# Editing a minibinder against a YbjN domain-containing protein

A helix-borne phenylalanine offers its ring to the binder at this site on a YbjN domain-containing protein from Lachnospiraceae. Around it lie strands and loops bearing both polar and nonpolar groups. All structures and outcomes here are computed, so even plausible effects on binding remain unmeasured predictions.

Target: MEKITYSNEIAAIVKQFLDADDWHYSFDENLGIFDFGVRTGSRIQKIKYLVDVKKDGVVFYGFCPISADPDDAEMMARMAEFFCRVNHSLLNGSFEFDFRDGEIRYKSYVDCDGVLPSTEVIRNNIYCIFGMYKRYAPGITDIIFADCSAKDAVAKCEKSQE

Starting binder, 87 residues: DKDDKNFTAEILDEDDDEVEVEVKWAGATILLFLSKDELRKGPVKHYLTGAALVVELVGDDYIVKLQKENDNGDYVLRKEVTAKWKN

Predicted complex (target, then binder):
């Protein structure tokens, strides 16, 4: 019913970037949320993005189209260990794994208290999510579909980069 | 195979350009976002580790097939279902 308070200035900057970079998105003017997707052509077919504009910040979410069965305790534990190991080395953002339903998402946040973000900051956070799934999606599928240990899955993802 | 007994597919959403299909298999849920233009041209394959999901449009039906890689590296059909609309 009531409109959620969010920064119109930050939303305008996000919109400016998405329009300039030719993204096809929807924007919920009541919630301050941008919704769009990216096809990856990889083991995960598509990343679903939500960009959630706050009063003094902006949250970037990337949702994985694969989730784990929450009733498989061994797989849930292995997946949780994988993300714990991956997250320990990350500079910006983290993978979040929901034990209630096995949902996998990436989240980052930009604190805009006292300063507006540039479109370059918006771009970097959106593109980071794509890069994170490019690097780590093979580990996700190896754990779920190939009975790979969390430790081995992380090692494979990080060895093949750089 | 015991892992195959839980293979299901549901249509979650559809517009003029795309269909969204939820597949449950191997203790996981996989969301597929399928171009209708590509489906009209032929089956669409989505590779996972050691398996593939193949979607084919036959008339008005979306047929979802599970293929598994054998020891020779060939993908062999294991299951198929017609995707059902989620109520």

At the outset, binder Trp25, Ile30 and Leu48 surround that ring, target Phe145, while the binder's third strand pairs with the target backbone. Every edit is to the binder, and each mutant is compared with the working design, the best so far.

## p.Ser35Leu

The p.Ser35Leu mutant is predicted to bind better. The loop serine has no steady partner, whereas leucine rests against target Arg39, probably exploiting the arginine's hydrocarbon stem. The edit enters the working design.

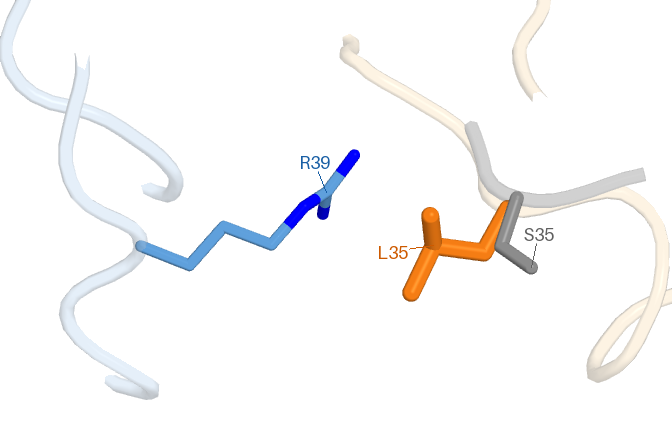
The p.Ser35Leu edit beside Arg39, with the old side chain gray, the new one orange and the target blue. The close-ups each come from a single predicted structure, whose polar contacts are dashed; only those that persist from model to model count as bonds in the text.

## p.Leu34Pro

With p.Leu34Pro, the design falls far behind in the prediction and has no reliable docked structure. Leucine only grazes target Arg39 and Gln45, so lost packing explains little. Proline may constrain the loop unfavorably in this background, and it is not kept.

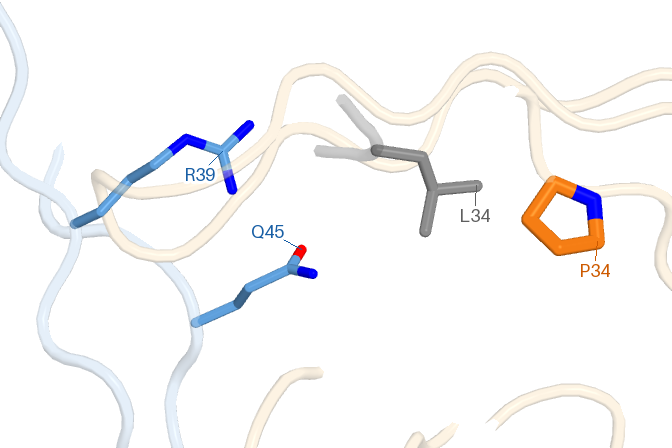
The p.Leu34Pro edit overlaid on the earlier pose, near target Arg39 and Gln45.

## p.Asn72Asp

The p.Asn72Asp edit leaves predicted binding essentially unchanged. Neither loop residue steadily touches the target, so the added charge has no evident partner. Asn72 stays.

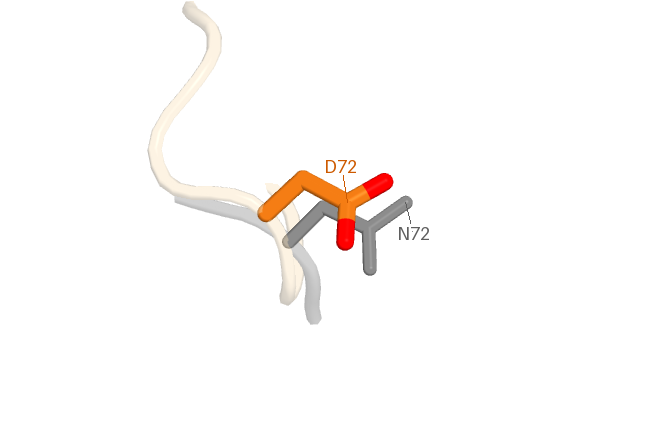
The p.Asn72Asp edit, with no target residue close enough to draw.

## p.His46Val and p.Thr49Ser

Combining p.His46Val and p.Thr49Ser gives a mutant that greatly outperforms the working design in silico. On the fourth strand, histidine hydrogen-bonds to the backbone of target Arg43 and packs against Arg43, Ile44 and Gln45; valine keeps only the Arg43 packing. In the following loop, serine preserves threonine's hydrogen bonds to target Arg43, Thr141 and Asp142, but leaves Ala146.

Meanwhile, binder Leu48 gains contact with target Arg43 and Thr141, suggesting that smaller neighbors let it settle closer. Neither edit can be credited alone, and both are carried forward.

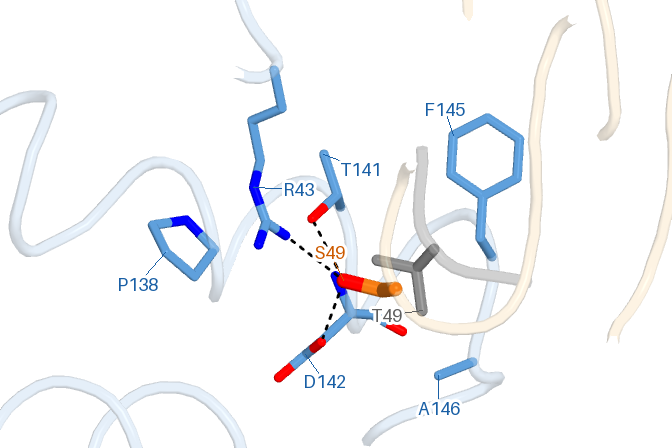
The p.Thr49Ser edit amid target residues including Arg43, Thr141 and Asp142.

## p.Phe7Ile

Predicted binding is about the same after p.Phe7Ile. This loop position makes no lasting target contact with either hydrophobic side chain, and Phe7 remains.

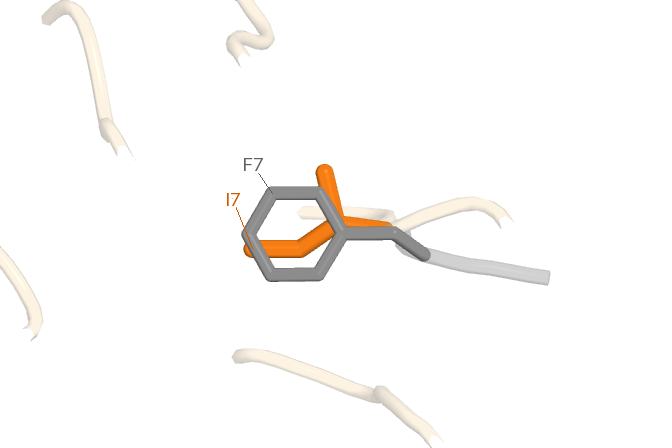
The p.Phe7Ile edit, with no target residue within drawing range.

## p.Thr29Leu and p.Leu31Met

The mutant carrying p.Thr29Leu and p.Leu31Met is predicted to bind far more weakly, with no dependable placement on the target. The original third-strand residues pair their backbones with target Ser67 and Pro65, respectively, and Leu31 also packs against that proline. The new side chains might disturb this pairing, though either could be responsible. Both are dropped.

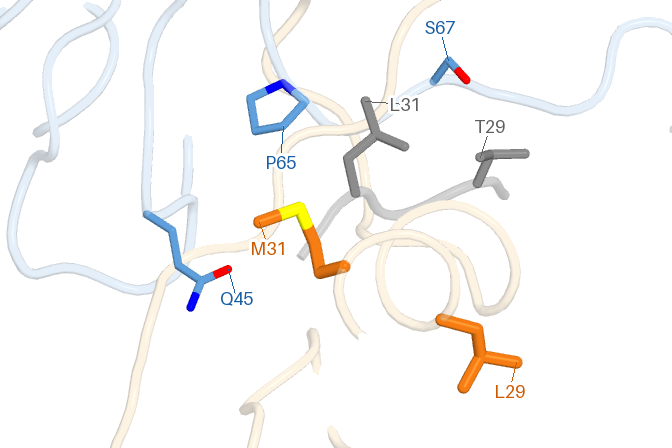
The p.Thr29Leu and p.Leu31Met edits overlaid on the earlier pose, beside target Gln45, Pro65 and Ser67.

## p.Ala26Gln, p.Phe33Asn and p.Lys68Gln

Together, p.Ala26Gln, p.Phe33Asn and p.Lys68Gln underperform in silico. Loop position 26 stays at the fringe of the interface. Asn33 retains the backbone hydrogen bonds to target Arg39 and Gln45 but loses phenylalanine's packing on Pro65. On the sixth strand, Gln68 lacks lysine's hydrogen bond to the target Phe145 backbone, and binder Gly27 also loses its backbone pairing with target Asp69. These losses may add up; no edit is kept.

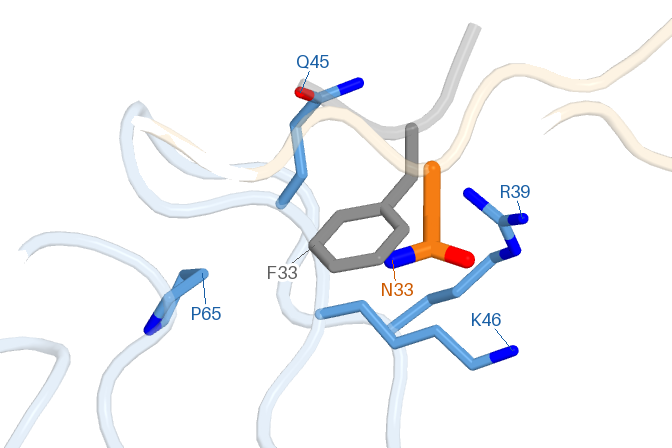
The p.Phe33Asn edit near target Arg39, Gln45, Lys46 and Pro65.

## p.Ala28Lys, p.Leu31Arg and p.Leu48Met

With p.Ala28Lys, p.Leu31Arg and p.Leu48Met, predicted binding is much worse. The binder docks differently: Lys28 forms a salt bridge with target Asp147 in place of alanine's packing on Ile144, and the Arg31 backbone pairs with target Ser67 instead of Pro65. Met48 keeps target Phe145 but loses Arg43 and Thr141. Long, charged side chains may suit the original strand alignment poorly. The working design stands.

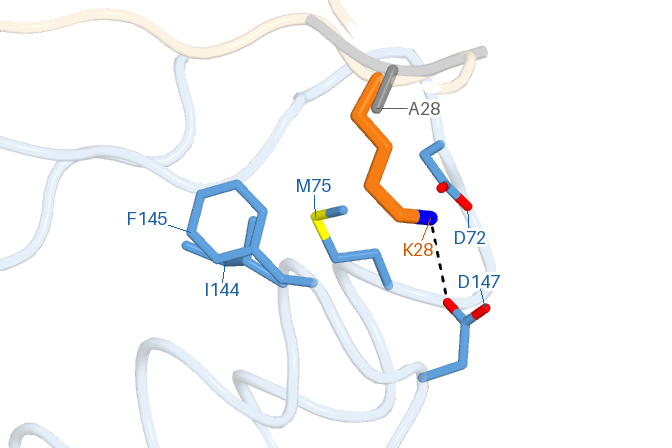
The p.Ala28Lys edit near target Ile144, Phe145 and Asp147, with the old binder overlaid on the new pose.

## p.Tyr47Trp, p.Leu48Ile and p.Ser49Gly

The p.Tyr47Trp, p.Leu48Ile and p.Ser49Gly mutant comes out far behind in the prediction. Either ring at position 47 merely brushes target Arg43. Ile48 holds target Phe145 but loses Arg43 and Thr141, while glycine, lacking a hydroxyl, gives up serine's hydrogen bonds. Weakening both neighboring anchors probably explains the decline, and the edits are discarded.

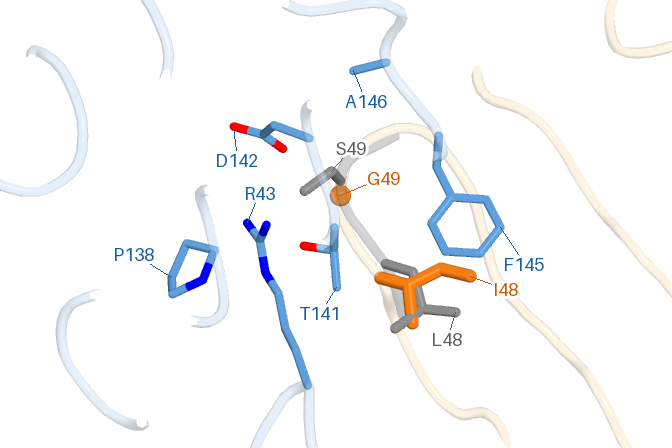
The p.Leu48Ile and p.Ser49Gly edits near target Arg43, Thr141, Asp142 and Phe145.

## p.Glu18Phe, p.Leu31Tyr and p.Phe33Trp

Introducing p.Glu18Phe, p.Leu31Tyr and p.Phe33Trp is predicted to weaken binding greatly. Uncharged Phe18 cannot replace the loop glutamate's salt bridges to target Arg39 and Lys46. Tyr31 preserves the contacts with target Pro65, but Trp33 loses packing there and the backbone hydrogen bond to Gln45. Lost charge pairing is a plausible contributor, although it is not isolated. None is retained.

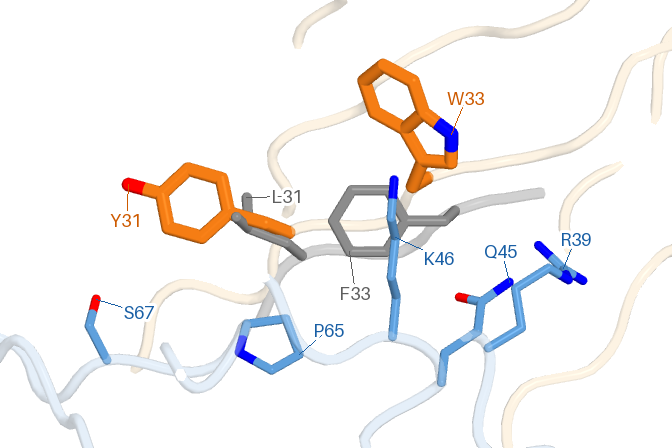
The p.Leu31Tyr and p.Phe33Trp edits near target Arg39, Gln45, Lys46 and Pro65.

## p.Ile30Met

On its own, p.Ile30Met underperforms severely in silico and leaves the binding arrangement uncertain. Isoleucine packs against target Ile66 and Phe145 from the middle of the pairing strand. Its branched shape favors strands and may brace this one better than flexible methionine does. Ile30 stays.

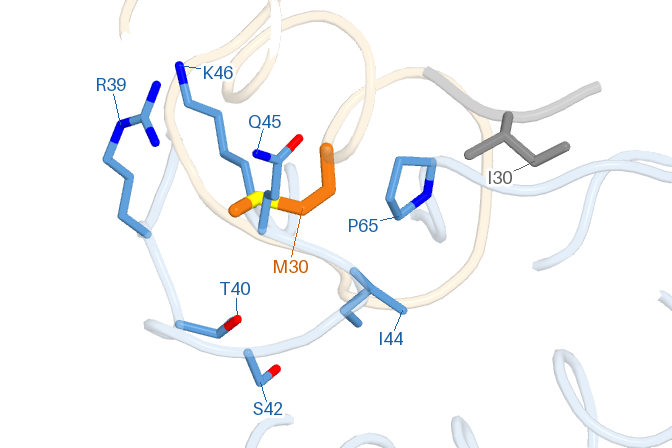
The p.Ile30Met edit overlaid on the earlier pose, with target residues including Ile44, Gln45 and Pro65.

## p.Trp25Tyr, p.Leu34Pro and p.Asn72Asp

The mutant with p.Trp25Tyr, p.Leu34Pro and p.Asn72Asp is predicted to bind more tightly. Tyrosine on the second strand packs against target Phe145, as tryptophan does. Position 34 still only skims the target, position 72 remains unengaged, and binder Val46 gains contact with target Gln45.

These modest shifts do not clearly explain the gain. Proline, so damaging in the earlier prediction, is accommodated here, showing that an edit's effect can depend on the surrounding sequence. All three join the working design.

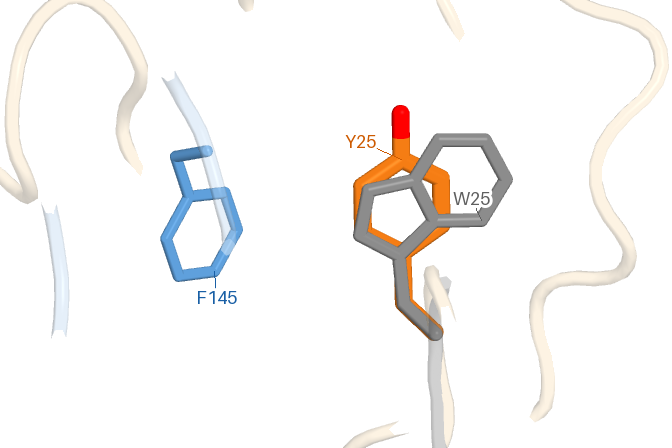
The p.Trp25Tyr edit beside target Phe145.

## p.Glu18Asp and p.Ile30Trp

Pairing p.Glu18Asp with p.Ile30Trp puts the design behind in the prediction. Aspartate keeps the salt bridges to target Arg39 and Lys46. Tryptophan retains target Ile66 and Phe145 and also reaches Thr141 and Ile144. The contacts reveal no obvious defect, though the bulky ring or shorter acid could impose strain. Neither is kept.

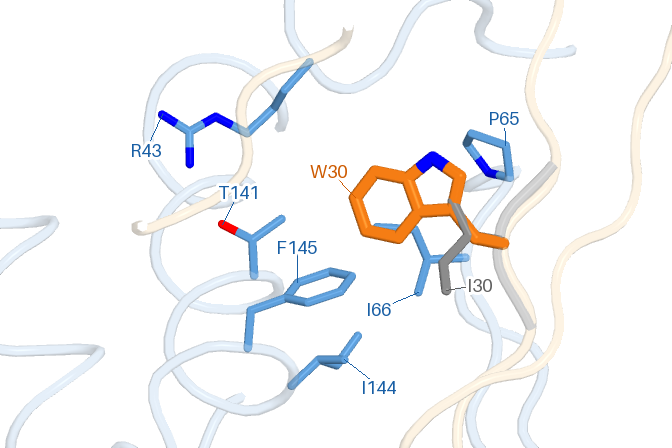
The p.Ile30Trp edit among target Ile66, Thr141, Ile144 and Phe145.

## p.Ala28Met, p.Ser49His and p.Leu66Phe

The p.Ala28Met, p.Ser49His and p.Leu66Phe mutant is predicted to bind worse. Met28 lies against target Asp69 instead of Ile144. His49 hydrogen-bonds to target Asp142 but loses serine's bonds to Arg43 and Thr141. On the sixth strand, Phe66 packs against target Phe145, which leucine only grazes, yet binder Tyr25 loses that ring. The larger side chains seem to displace useful contacts, and all are set aside.

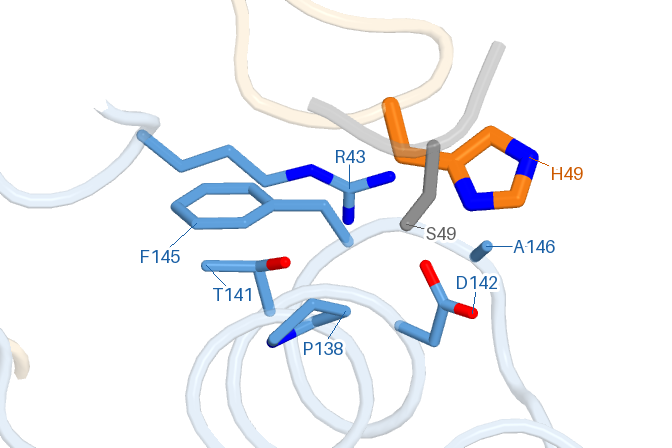
The p.Ser49His edit near target Arg43, Thr141 and Asp142.

## p.Leu35Glu

The p.Leu35Glu edit makes no appreciable difference in silico. Like leucine, glutamate packs against target Arg39, and it forms no salt bridge. Reaching the arginine may therefore matter more here than charge. Leu35 remains.

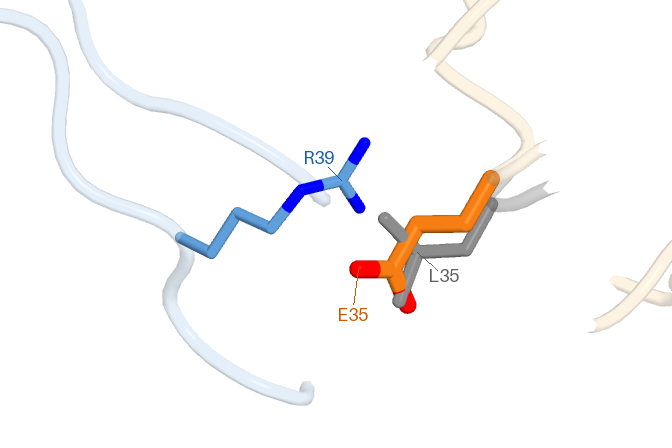
The p.Leu35Glu edit beside target Arg39.

## p.Glu18Trp, p.Thr29Gly and p.Pro34Leu

With p.Glu18Trp, p.Thr29Gly and p.Pro34Leu, the mutant is predicted to bind more weakly. Tryptophan forfeits the salt bridges to target Arg39 and Lys46, and Leu34 remains peripheral. Gly29 still pairs with target Ser67, but binder Gly27 loses its bond to target Asp69 and binder Ala28 shifts from target Ile144 to Phe145. Lost charge pairing and a looser strand could both contribute. The edits are not adopted.

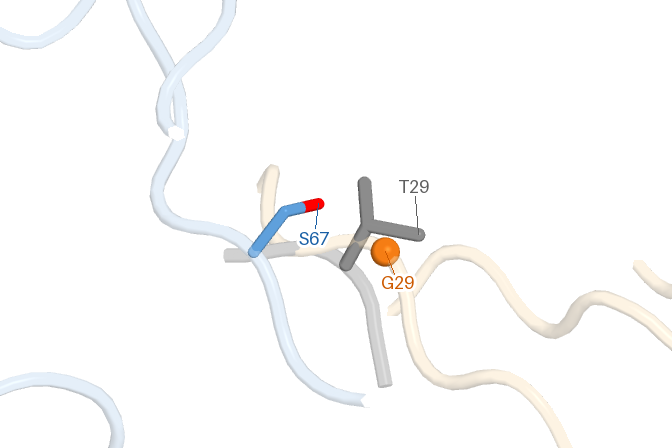
The p.Thr29Gly edit beside target Ser67.

## The resulting design

The best design carries p.Trp25Tyr, p.Leu34Pro, p.Ser35Leu, p.His46Val, p.Thr49Ser and p.Asn72Asp. It is predicted to bind far better than the start, with a confidently modelled interface.

Final binder: DKDDKNFTAEILDEDDDEVEVEVKYAGATILLFPLKDELRKGPVKVYLSGAALVVELVGDDYIVKLQKENDDGDYVLRKEVTAKWKN

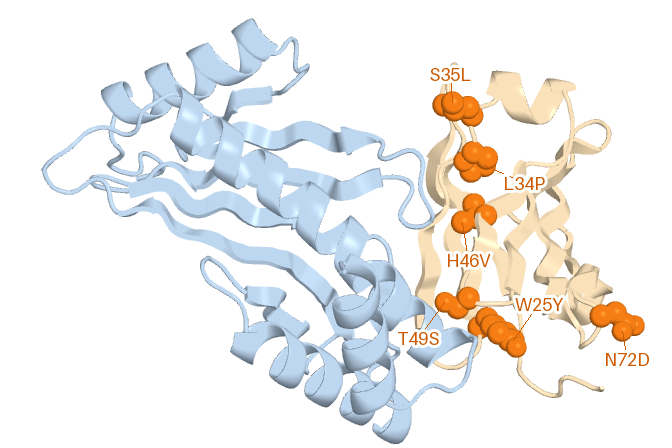
The final complex, with the target pale blue, the binder pale orange and the changed side chains as orange spheres.

## What this target wants from a binder

The predictions favor backbone pairing from binder Gly27, Thr29 and Leu31 to target Asp69, Ser67 and Pro65, with a small Ala28 against target Ile144. Target Phe145 is best enclosed by an aromatic residue at binder position 25, branched Ile30 and Leu48, and small Ala51. Nearby, the favored pairing is a compact valine at binder position 46 and a serine at 49, whose hydroxyl suits target Arg43, Thr141 and Asp142.

Around target Arg39 and Lys46, the predictions favor glutamate at binder position 18, phenylalanine at 33, and a side chain at 35 long enough to reach the arginine.

Methionine at binder position 30 is the clearest choice to avoid, and proline at 34 depends on its background. Combinations that enlarge positions 28 or 30, replace Leu31 or Leu48, or remove the acid at 18 or the hydroxyl at 49 also fare poorly in silico, though individual blame is uncertain. Throughout, the predictions favor preserving a close fit over simply adding contacts.